The binder covered a patch of a bacterial CRISPR-associated protein where a helix ran out into a glycine-containing loop, with acidic side chains on one hand and a few hydrophobic ones on the other. The binder was a nanobody, and its residues, like the target's, were numbered sequentially rather than by an antibody scheme. All structures and effects reported here came from computational prediction of the interface, not from measurement.

Target sequence: MSTYEIKLVSDNILKISFAAPAQNDQIVKDVNNQLKQMIENGELLGGELLKVNGPASLPVAMVIAHHVGHLYQAIACFDPKLAKYVVSIAHGDKYSIGDLIS

Starting nanobody: QVQLQESGGGLVQAGGSLRLSCAASGILLRGFRVAWYRQTPGKQRERIAIIYLNGTAEYVDSVKGRFTISRDDAKNTMYLQMNSLIPEDTAVYYCNLGRREGGRVFRFWGRGTQVTVSS

The predicted pose of the binder on its target:
């Protein structure tokens, strides 16, 4: 039973959530392994933008960024208070860090 | 040159079935993850079914249990079996190949086939 759920919906929305109870040291190992498998299997193919939606601790967010940060031209994380995605990583010209995306 | 050609689309009554085929030429399906997308006018193309490289298939909720994606690497063809069709399934259906190699993304699209489901 996994400690964290990671699901790619559409080609560009990564939905994430905590699952079975565990401490962050176990959770980040699980996240690391799941993301490696998703990349190897062609689930996380790369592209222009990845939207990330769901709760993450700082250690989990760092592991996610480590794996997906260079696969997409931009990464945007959902902010529930703004009800929008905030661009947090940007490599190309289309998006800038801090941009708000619906 | 790479070509993906869909076939098997058409007009069908609600409750009916269709089987879409996508034949590849100029490239081998082996080594790619394969997917079906659909698009209605004025909307973005939506991925509805996919087979990942490890052979696992996934479906969006709206087609789960009714549609089945499959591949036959020996025939260089992928398929979408569509059962219990409803008018909301009316769309242009596209096949898609994708893989990542050396930091590059390789994607190929078919030309699309129309599926129309009448009530």
């Amino acid at each position: 039973m996994s400690t964290y759920e990671i699901k790619l919906v559409s080609d560009n929305i990564l939905k994430i959530s905590f699952a079975a109870p565990a401490q962050n040291d176990q959770i980040v190992k699980d996240v690391n392994n799941q993301l490696k498998q998703m990349i190897e299997n062609g689930e996380l193919l790369g592209g222009e933008l990845l939207k990330v939606n769901g709760p993450a601790s700082l250690p989990v967010a760092m592991v996610i960024a480590h794996h997906v940060g260079h696969l997409y031209q931009a990464i945007a994380c959902f902010d529930p208070k703004l009800a929008k995605y905030v661009v947090s990583i940007a490599h190309g010209d289309k998006y800038s860090i801090g941009d708000l995306i619906s | 040159q790479v070509q993906l050609q869909e076939s098997g689309g058409g007009l069908v009554q609600a409750g009916g079935s269709l089987r879409l085929s996508c034949a590849a030429s100029g490239i081998l399906l082996r080594g790619f993850r394969v997917a079906w997308y659909r698009q209605t006018p004025g909307k973005q193309r939506e991925r509805i079914a996919i087979i990942y490289l490890n052979g696992t298939a996934e479906y969006v909720d709206s087609v789960k249990g009714r549609f089945t994606i499959s591949r036959d690497d020996a025939k260089n063809t992928m398929y979408l079996q569509m059962n219990s069709l409803i008018p909301e399934d009316t769309a242009v259906y596209y096949c898609n190949l994708g893989r990542r190699e050396g930091g590059r993304v390789f994607r190929f699209w078919g030309r699309g086939t129309q599926v129309t489901v009448s009530s």

At the start, the nanobody's CDR1 lay against target Gly42, CDR2 against target Asn41 and Glu43, and CDR3 against target Leu45, Gly46 and Leu71. Framework residues Tyr37 and Arg47, together with Arg107 of CDR3, held target Asp11. All mutations were in the nanobody, and each mutant was built from and compared with the baseline, the best design up to that point.

Mutant 1 changed Arg100 to Phe. The arginine had packed against target Leu45 and Leu71 and hydrogen-bonded to the Leu45 backbone. The result was a predicted loss. No reliable pose emerged, so the role of the missing hydrogen bond stayed uncertain.

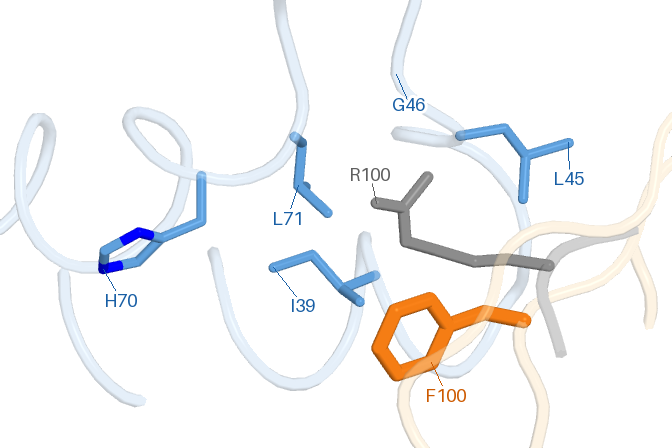
Arg100 to Phe, with the old side chain in gray, the new one in orange, and target residues including Ile39, Leu45 and Leu71 in blue. Each close-up shows one of several predicted models, with close polar atoms joined by dashes; a bond that most other predictions lack is treated as absent in the text.

Mutant 2 combined Leu53 to Arg with Arg107 to His. Leu53 had rested on target Asn41, their backbones hydrogen-bonded, while Arg107 had formed a salt bridge with target Asp11 and touched Leu45. A large predicted loss followed. The nanobody could not be placed with confidence, and either mutation might have been responsible.

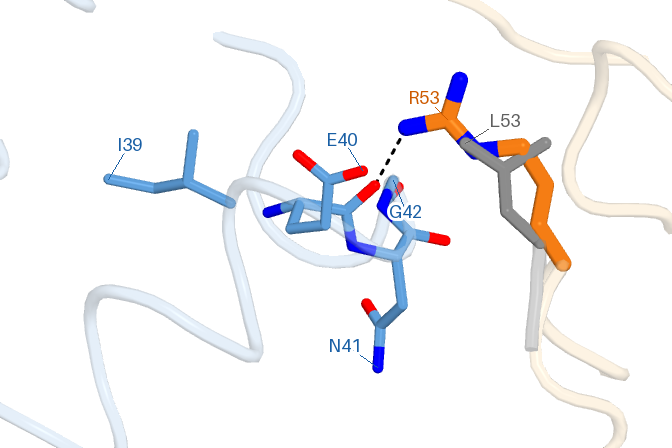
Leu53 to Arg beside target Ile39, Glu40, Asn41 and Gly42.

Mutant 3 paired Leu53 to Arg with Arg107 to Asp, altering the same contacts with target Asn41, Asp11 and Leu45. It gave a predicted loss, again without a dependable pose. Charge alone did not explain why aspartate, which should repel target Asp11, cost less than histidine had.

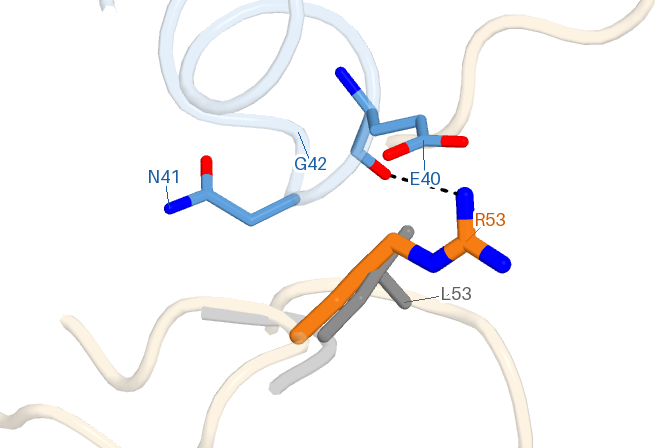
Leu53 to Arg near target Glu40, Asn41 and Gly42.

Mutant 4 changed Tyr52 to Leu in CDR2, where the ring had lain against target Glu43. This brought a predicted gain and became the baseline. Leucine touched both Asn41 and Glu43 of the target, binder Arg33 gained a hydrogen bond to the target Gly42 backbone, and binder Arg47 gained a salt bridge to Glu43. The smaller side chain probably let the nanobody settle closer to the loop.

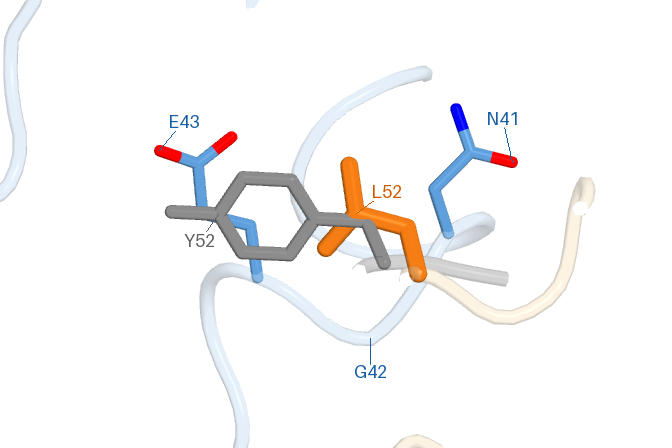
Tyr52 to Leu with target Asn41, Gly42 and Glu43.

Mutant 5 carried Leu53 to Phe and Arg100 to Ile. In the baseline, Leu53 met target Asn41 and Arg100 leaned on target Leu45 and Leu71. The predicted loss was large, and the pose was uncertain. A bulky ring at 53 or a short, branched chain at 100 may have fitted poorly.

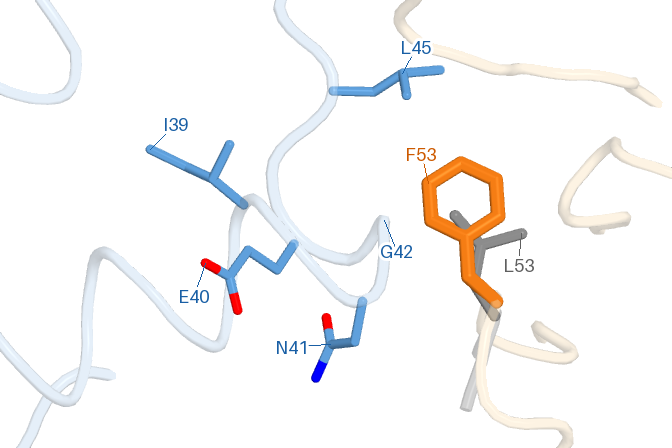
Leu53 to Phe among target residues including Asn41, Gly42 and Leu45.

Mutant 6 made two CDR3 mutations, Arg100 to Ile and Val105 to Leu. Both old residues had touched target Leu45, with Arg100 also reaching Leu71 and Val105 reaching Gly46. The pair produced a large predicted loss and no trustworthy placement. Hydrophobic character alone was apparently not enough for this patch.

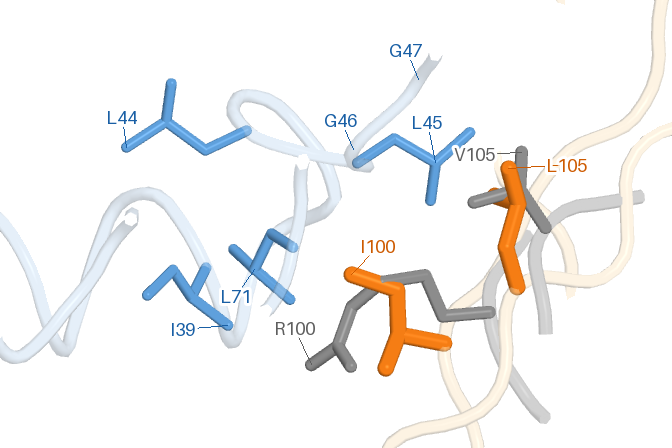
Arg100 to Ile and Val105 to Leu near target Ile39, Leu45, Gly46 and Leu71.

In mutant 7, Leu52 to Asp accompanied Arg99 to Tyr. Leu52 had sat against target Asn41 and Glu43, whereas Arg99 had only grazed target Leu45. There was a large predicted loss. With the pose unresolved, repulsion between the new aspartate and target Glu43 was plausible but could not be separated from any effect of the tyrosine.

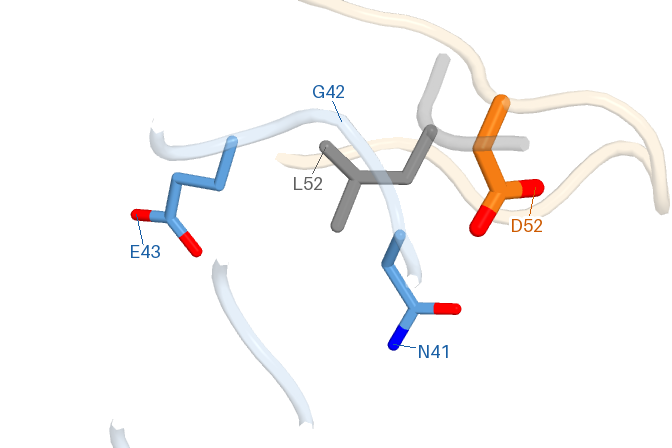
Leu52 to Asp, overlaid on the baseline pose, with target Asn41, Gly42 and Glu43.

Mutant 8 introduced Arg100 to Phe into the Leu52 baseline, where the arginine packed against target Leu45 and Leu71. It showed a predicted loss. This time the ring could be located, touching target Ile39 and Leu71 but not Leu45, an exchange that seemed not to pay in this background.

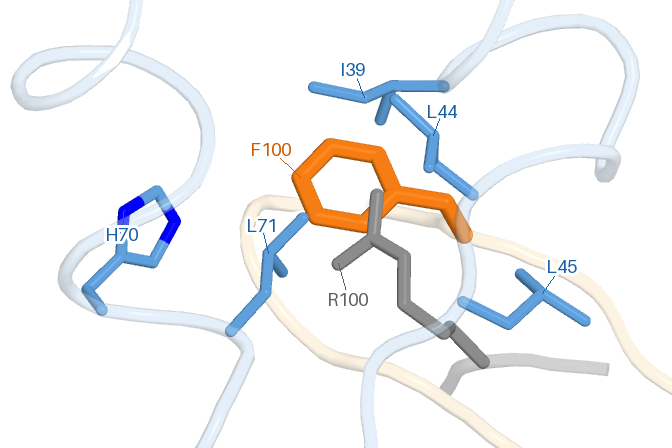
Arg100 to Phe with target Ile39, Leu44, Leu45, His70 and Leu71.

Mutant 9 joined Arg33 to Tyr with Asn54 to Thr. Arg33 had hydrogen-bonded to the target Gly42 backbone and touched Gly42 and Leu45, and Asn54 had touched target Asn41. The outcome was a large predicted loss with no clear binding geometry. Tyrosine may have been unable to reproduce the arginine's hydrogen bond, though threonine could also have contributed.

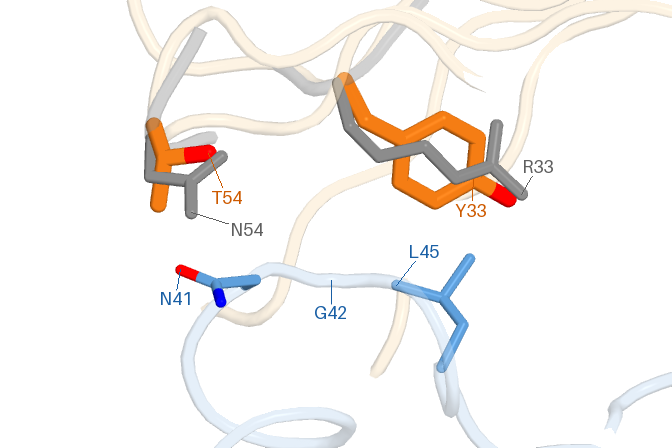
Arg33 to Tyr and Asn54 to Thr, overlaid on the baseline pose, with target Asn41, Gly42 and Leu45.

Mutant 10 changed Leu53 to Ile, at the residue paired backbone to backbone with target Asn41. The prediction was essentially unchanged, and the baseline stayed. Isoleucine preserved both the hydrogen bond and the packing, as seemed reasonable for a side chain of the same size, although binder Arg47 lost its salt bridge to target Glu43.

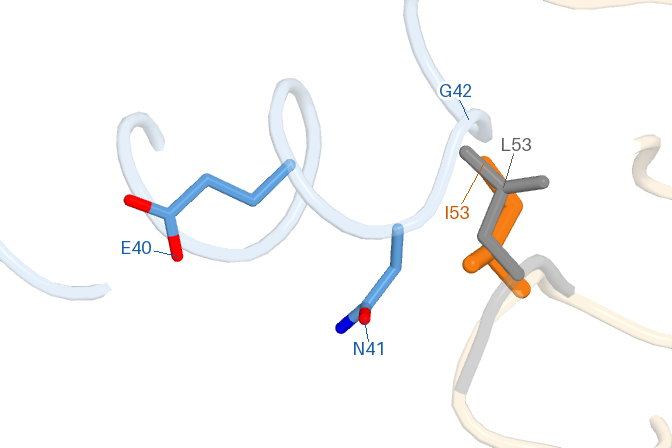
Leu53 to Ile beside target Glu40, Asn41 and Gly42.

Mutant 11 contained Asn54 to Pro and Gly98 to Val. Asn54 had lain against target Asn41, and Gly98 had just brushed target Leu45. A large predicted loss resulted, with no reliable pose. Adding proline and removing glycine both restrict the backbone, so either could have distorted a binding loop.

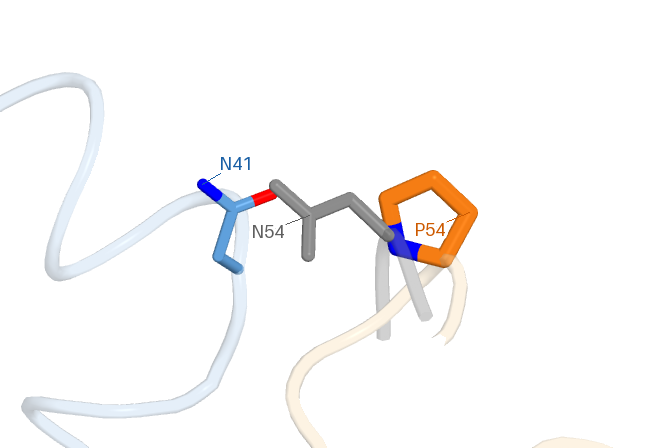
Asn54 to Pro, overlaid on the baseline pose, next to target Asn41.

Mutant 12 changed Arg33 to Ser and Arg99 to Ser. The first arginine had bonded to the target Gly42 backbone and packed against Gly42 and Leu45, while the second scarcely reached Leu45. This was a large predicted loss, and the placement was doubtful. Serine at 33 was probably too short to reach the loop, but the mutant also shed positive charge facing an acidic surface.

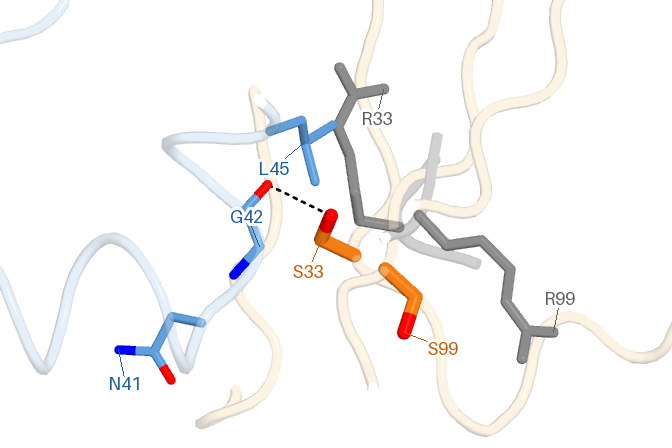
Arg33 to Ser and Arg99 to Ser with target Asn41, Gly42 and Leu45.

Mutant 13 combined Leu53 to Ile with Glu58 to Gln. Leu53 had contacted target Asn41, and Glu58 had sat near target Glu43. The combination yielded a predicted gain, and both mutations entered the baseline. Ile53 kept the Asn41 contacts and Gln58 lightly touched Glu43, while binder Arg47 lost its bridge to Glu43 and binder Arg107 lost a hydrogen bond to the target Gly46 backbone. Since Leu53 to Ile alone had been neutral, the gain pointed to Gln58, most likely through relief of repulsion between carboxylates.

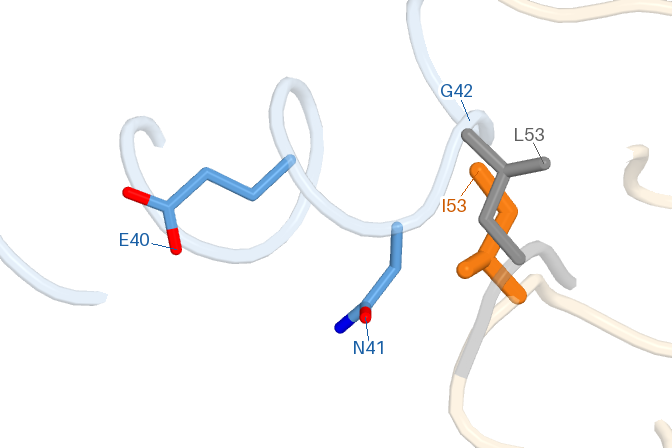
Leu53 to Ile shown with target Glu40, Asn41 and Gly42.

Mutant 14 carried Arg33 to Leu and Leu52 to Tyr. Arg33 had been hydrogen-bonded to target Gly42, and Leu52 had touched target Asn41 and Glu43. The predicted loss was large, and no convincing pose was found. Leucine could not donate the side-chain hydrogen bond and tyrosine reversed an earlier gain, so both may have hurt.

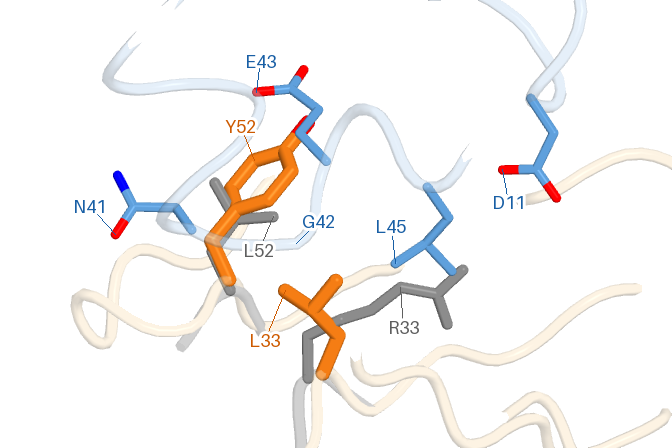
Arg33 to Leu and Leu52 to Tyr, overlaid on the baseline pose, near target Asp11, Asn41, Gly42 and Glu43.

Mutant 15 brought together Ala57 to Ile and Arg100 to Phe. Ala57 had made no consistent target contact, while Arg100 had packed against target Leu45 and bonded to its backbone. A predicted gain made this the baseline. Phe100 lay against target Ile39 and Leu71, and Ile57 still had no lasting contact. Binder Arg107 traded its salt bridge with target Asp11 for hydrogen bonds to the target Leu45 and Gly46 backbone, and binder Arg47 now packed against Asp11. Because Phe100 had twice been unfavorable, its value apparently depended on Ile57, on the previously adopted Ile53 and Gln58, or on both. The contacts did not reveal what Ile57 contributed.

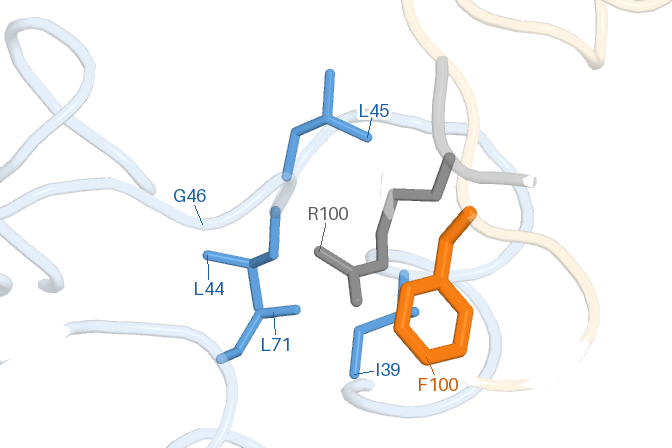
Arg100 to Phe among target Ile39, Leu44, Leu45, Gly46 and Leu71.

Mutant 16 changed Arg104 to Ile, at a CDR3 position without a persistent target contact. It made no appreciable predicted difference and was not kept. Isoleucine did not engage the target either, which probably explained the tolerance.

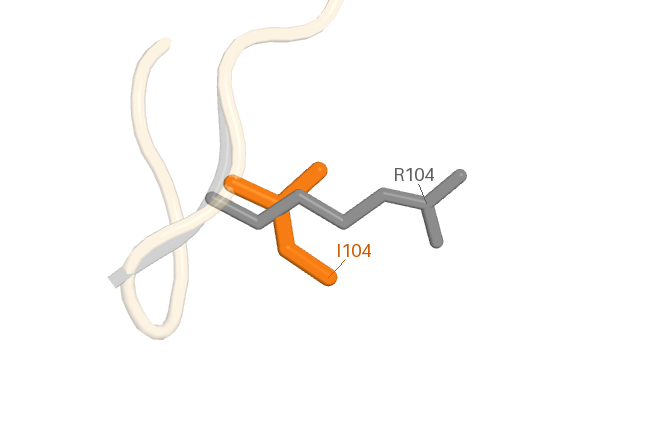
Arg104 to Ile, with no target residue near enough to be drawn.

Mutant 17 changed Ile53 to Asp, where isoleucine had packed against target Asn41 and shared a backbone hydrogen bond with it. This single mutation caused a large predicted loss and left the pose undefined. Aspartate presumably gave up nonpolar packing while bringing negative charge toward target Glu40 and Glu43.

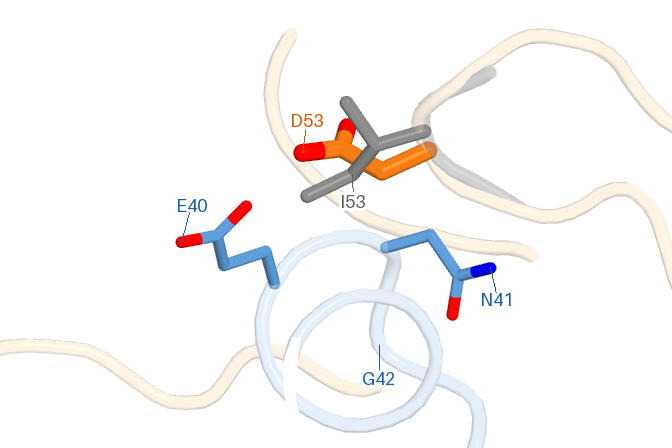
Ile53 to Asp beside target Glu40, Asn41 and Gly42.

Mutant 18 paired Ile53 to Leu with Arg99 to Ser. Ile53 had held target Asn41, and Arg99 had skimmed target Leu45. A predicted loss followed. Both new residues kept those contacts, but binder Arg107 no longer packed against Leu45. Leucine and isoleucine had earlier been interchangeable at 53, hinting that Arg99 helped support CDR3, although its mutation was not tested alone.

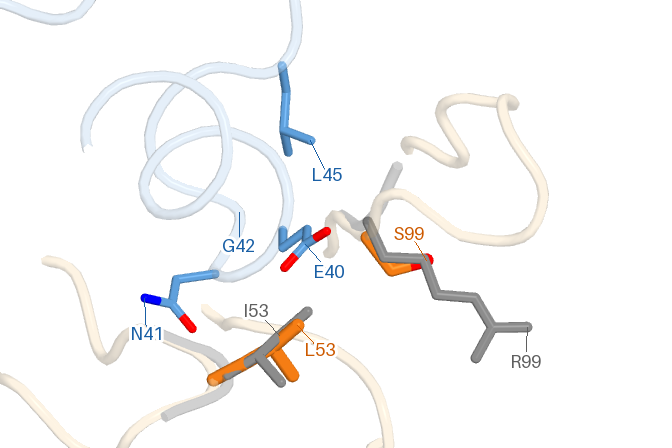
Ile53 to Leu and Arg99 to Ser with target Glu40, Asn41, Gly42 and Leu45.

Mutant 19 combined Arg33 to Gln with Gly98 to Tyr. Arg33 had bonded to the target Gly42 backbone, and Gly98 had made only marginal contact with target Leu45. It registered a large predicted loss without a credible pose. Glutamine may have lacked the necessary reach or charge, or tyrosine may have crowded the loop.

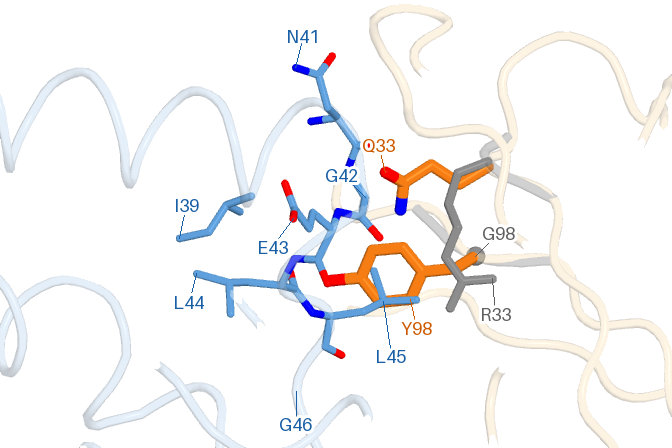
Arg33 to Gln and Gly98 to Tyr, overlaid on the baseline pose, with target residues including Gly42, Glu43 and Leu45.

The best design overall was mutant 15, which carried Tyr52 to Leu, Leu53 to Ile, Ala57 to Ile, Glu58 to Gln and Arg100 to Phe. It represented a large predicted gain over the start, and its interface was modelled with moderate confidence.

Final nanobody: QVQLQESGGGLVQAGGSLRLSCAASGILLRGFRVAWYRQTPGKQRERIAIILINGTIQYVDSVKGRFTISRDDAKNTMYLQMNSLIPEDTAVYYCNLGRFEGGRVFRFWGRGTQVTVSS

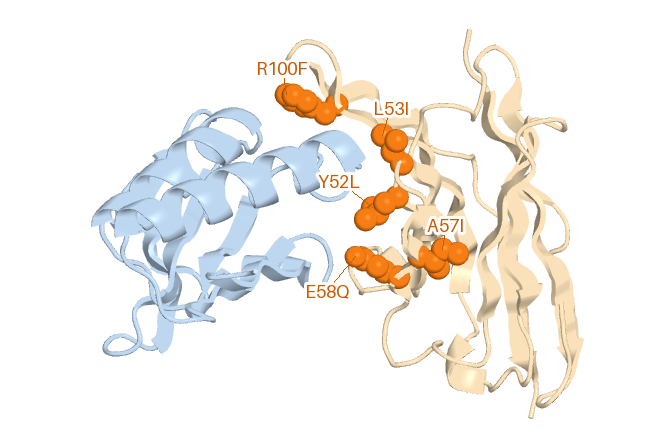
The final complex, with the target in pale blue, the nanobody in pale orange and the side chains that differ from the start as orange spheres.

Against target Asn41 and Glu43, the predictions favored uncharged CDR2 side chains of moderate size: leucine at 52, isoleucine or leucine at 53 with its backbone paired to Asn41, and glutamine at 58, which hydrogen-bonded to Glu43 in the final model. Binder Asn54 stayed against Asn41, and framework Tyr37 and Arg47 held target Asp11. The backbone of target Gly42, Leu45 and Gly46 appeared to suit long hydrogen-bond donors, supplied by binder Arg33 and Arg107. On the hydrophobic side, binder Val105 covered target Leu45 and Phe100 covered target Ile39 and Leu71, though that ring was favored only alongside the later CDR2 mutations.

The predictions disfavored acidic residues in CDR2, most clearly at 53 and 58, and preferred to do without a bulky ring at 52. Every mutant that replaced binder Arg33, Asn54, Gly98, Arg99, Val105 or Arg107 also showed a predicted loss. Those mutations all came in pairs, so they argued for keeping these residues without proving any one of them essential.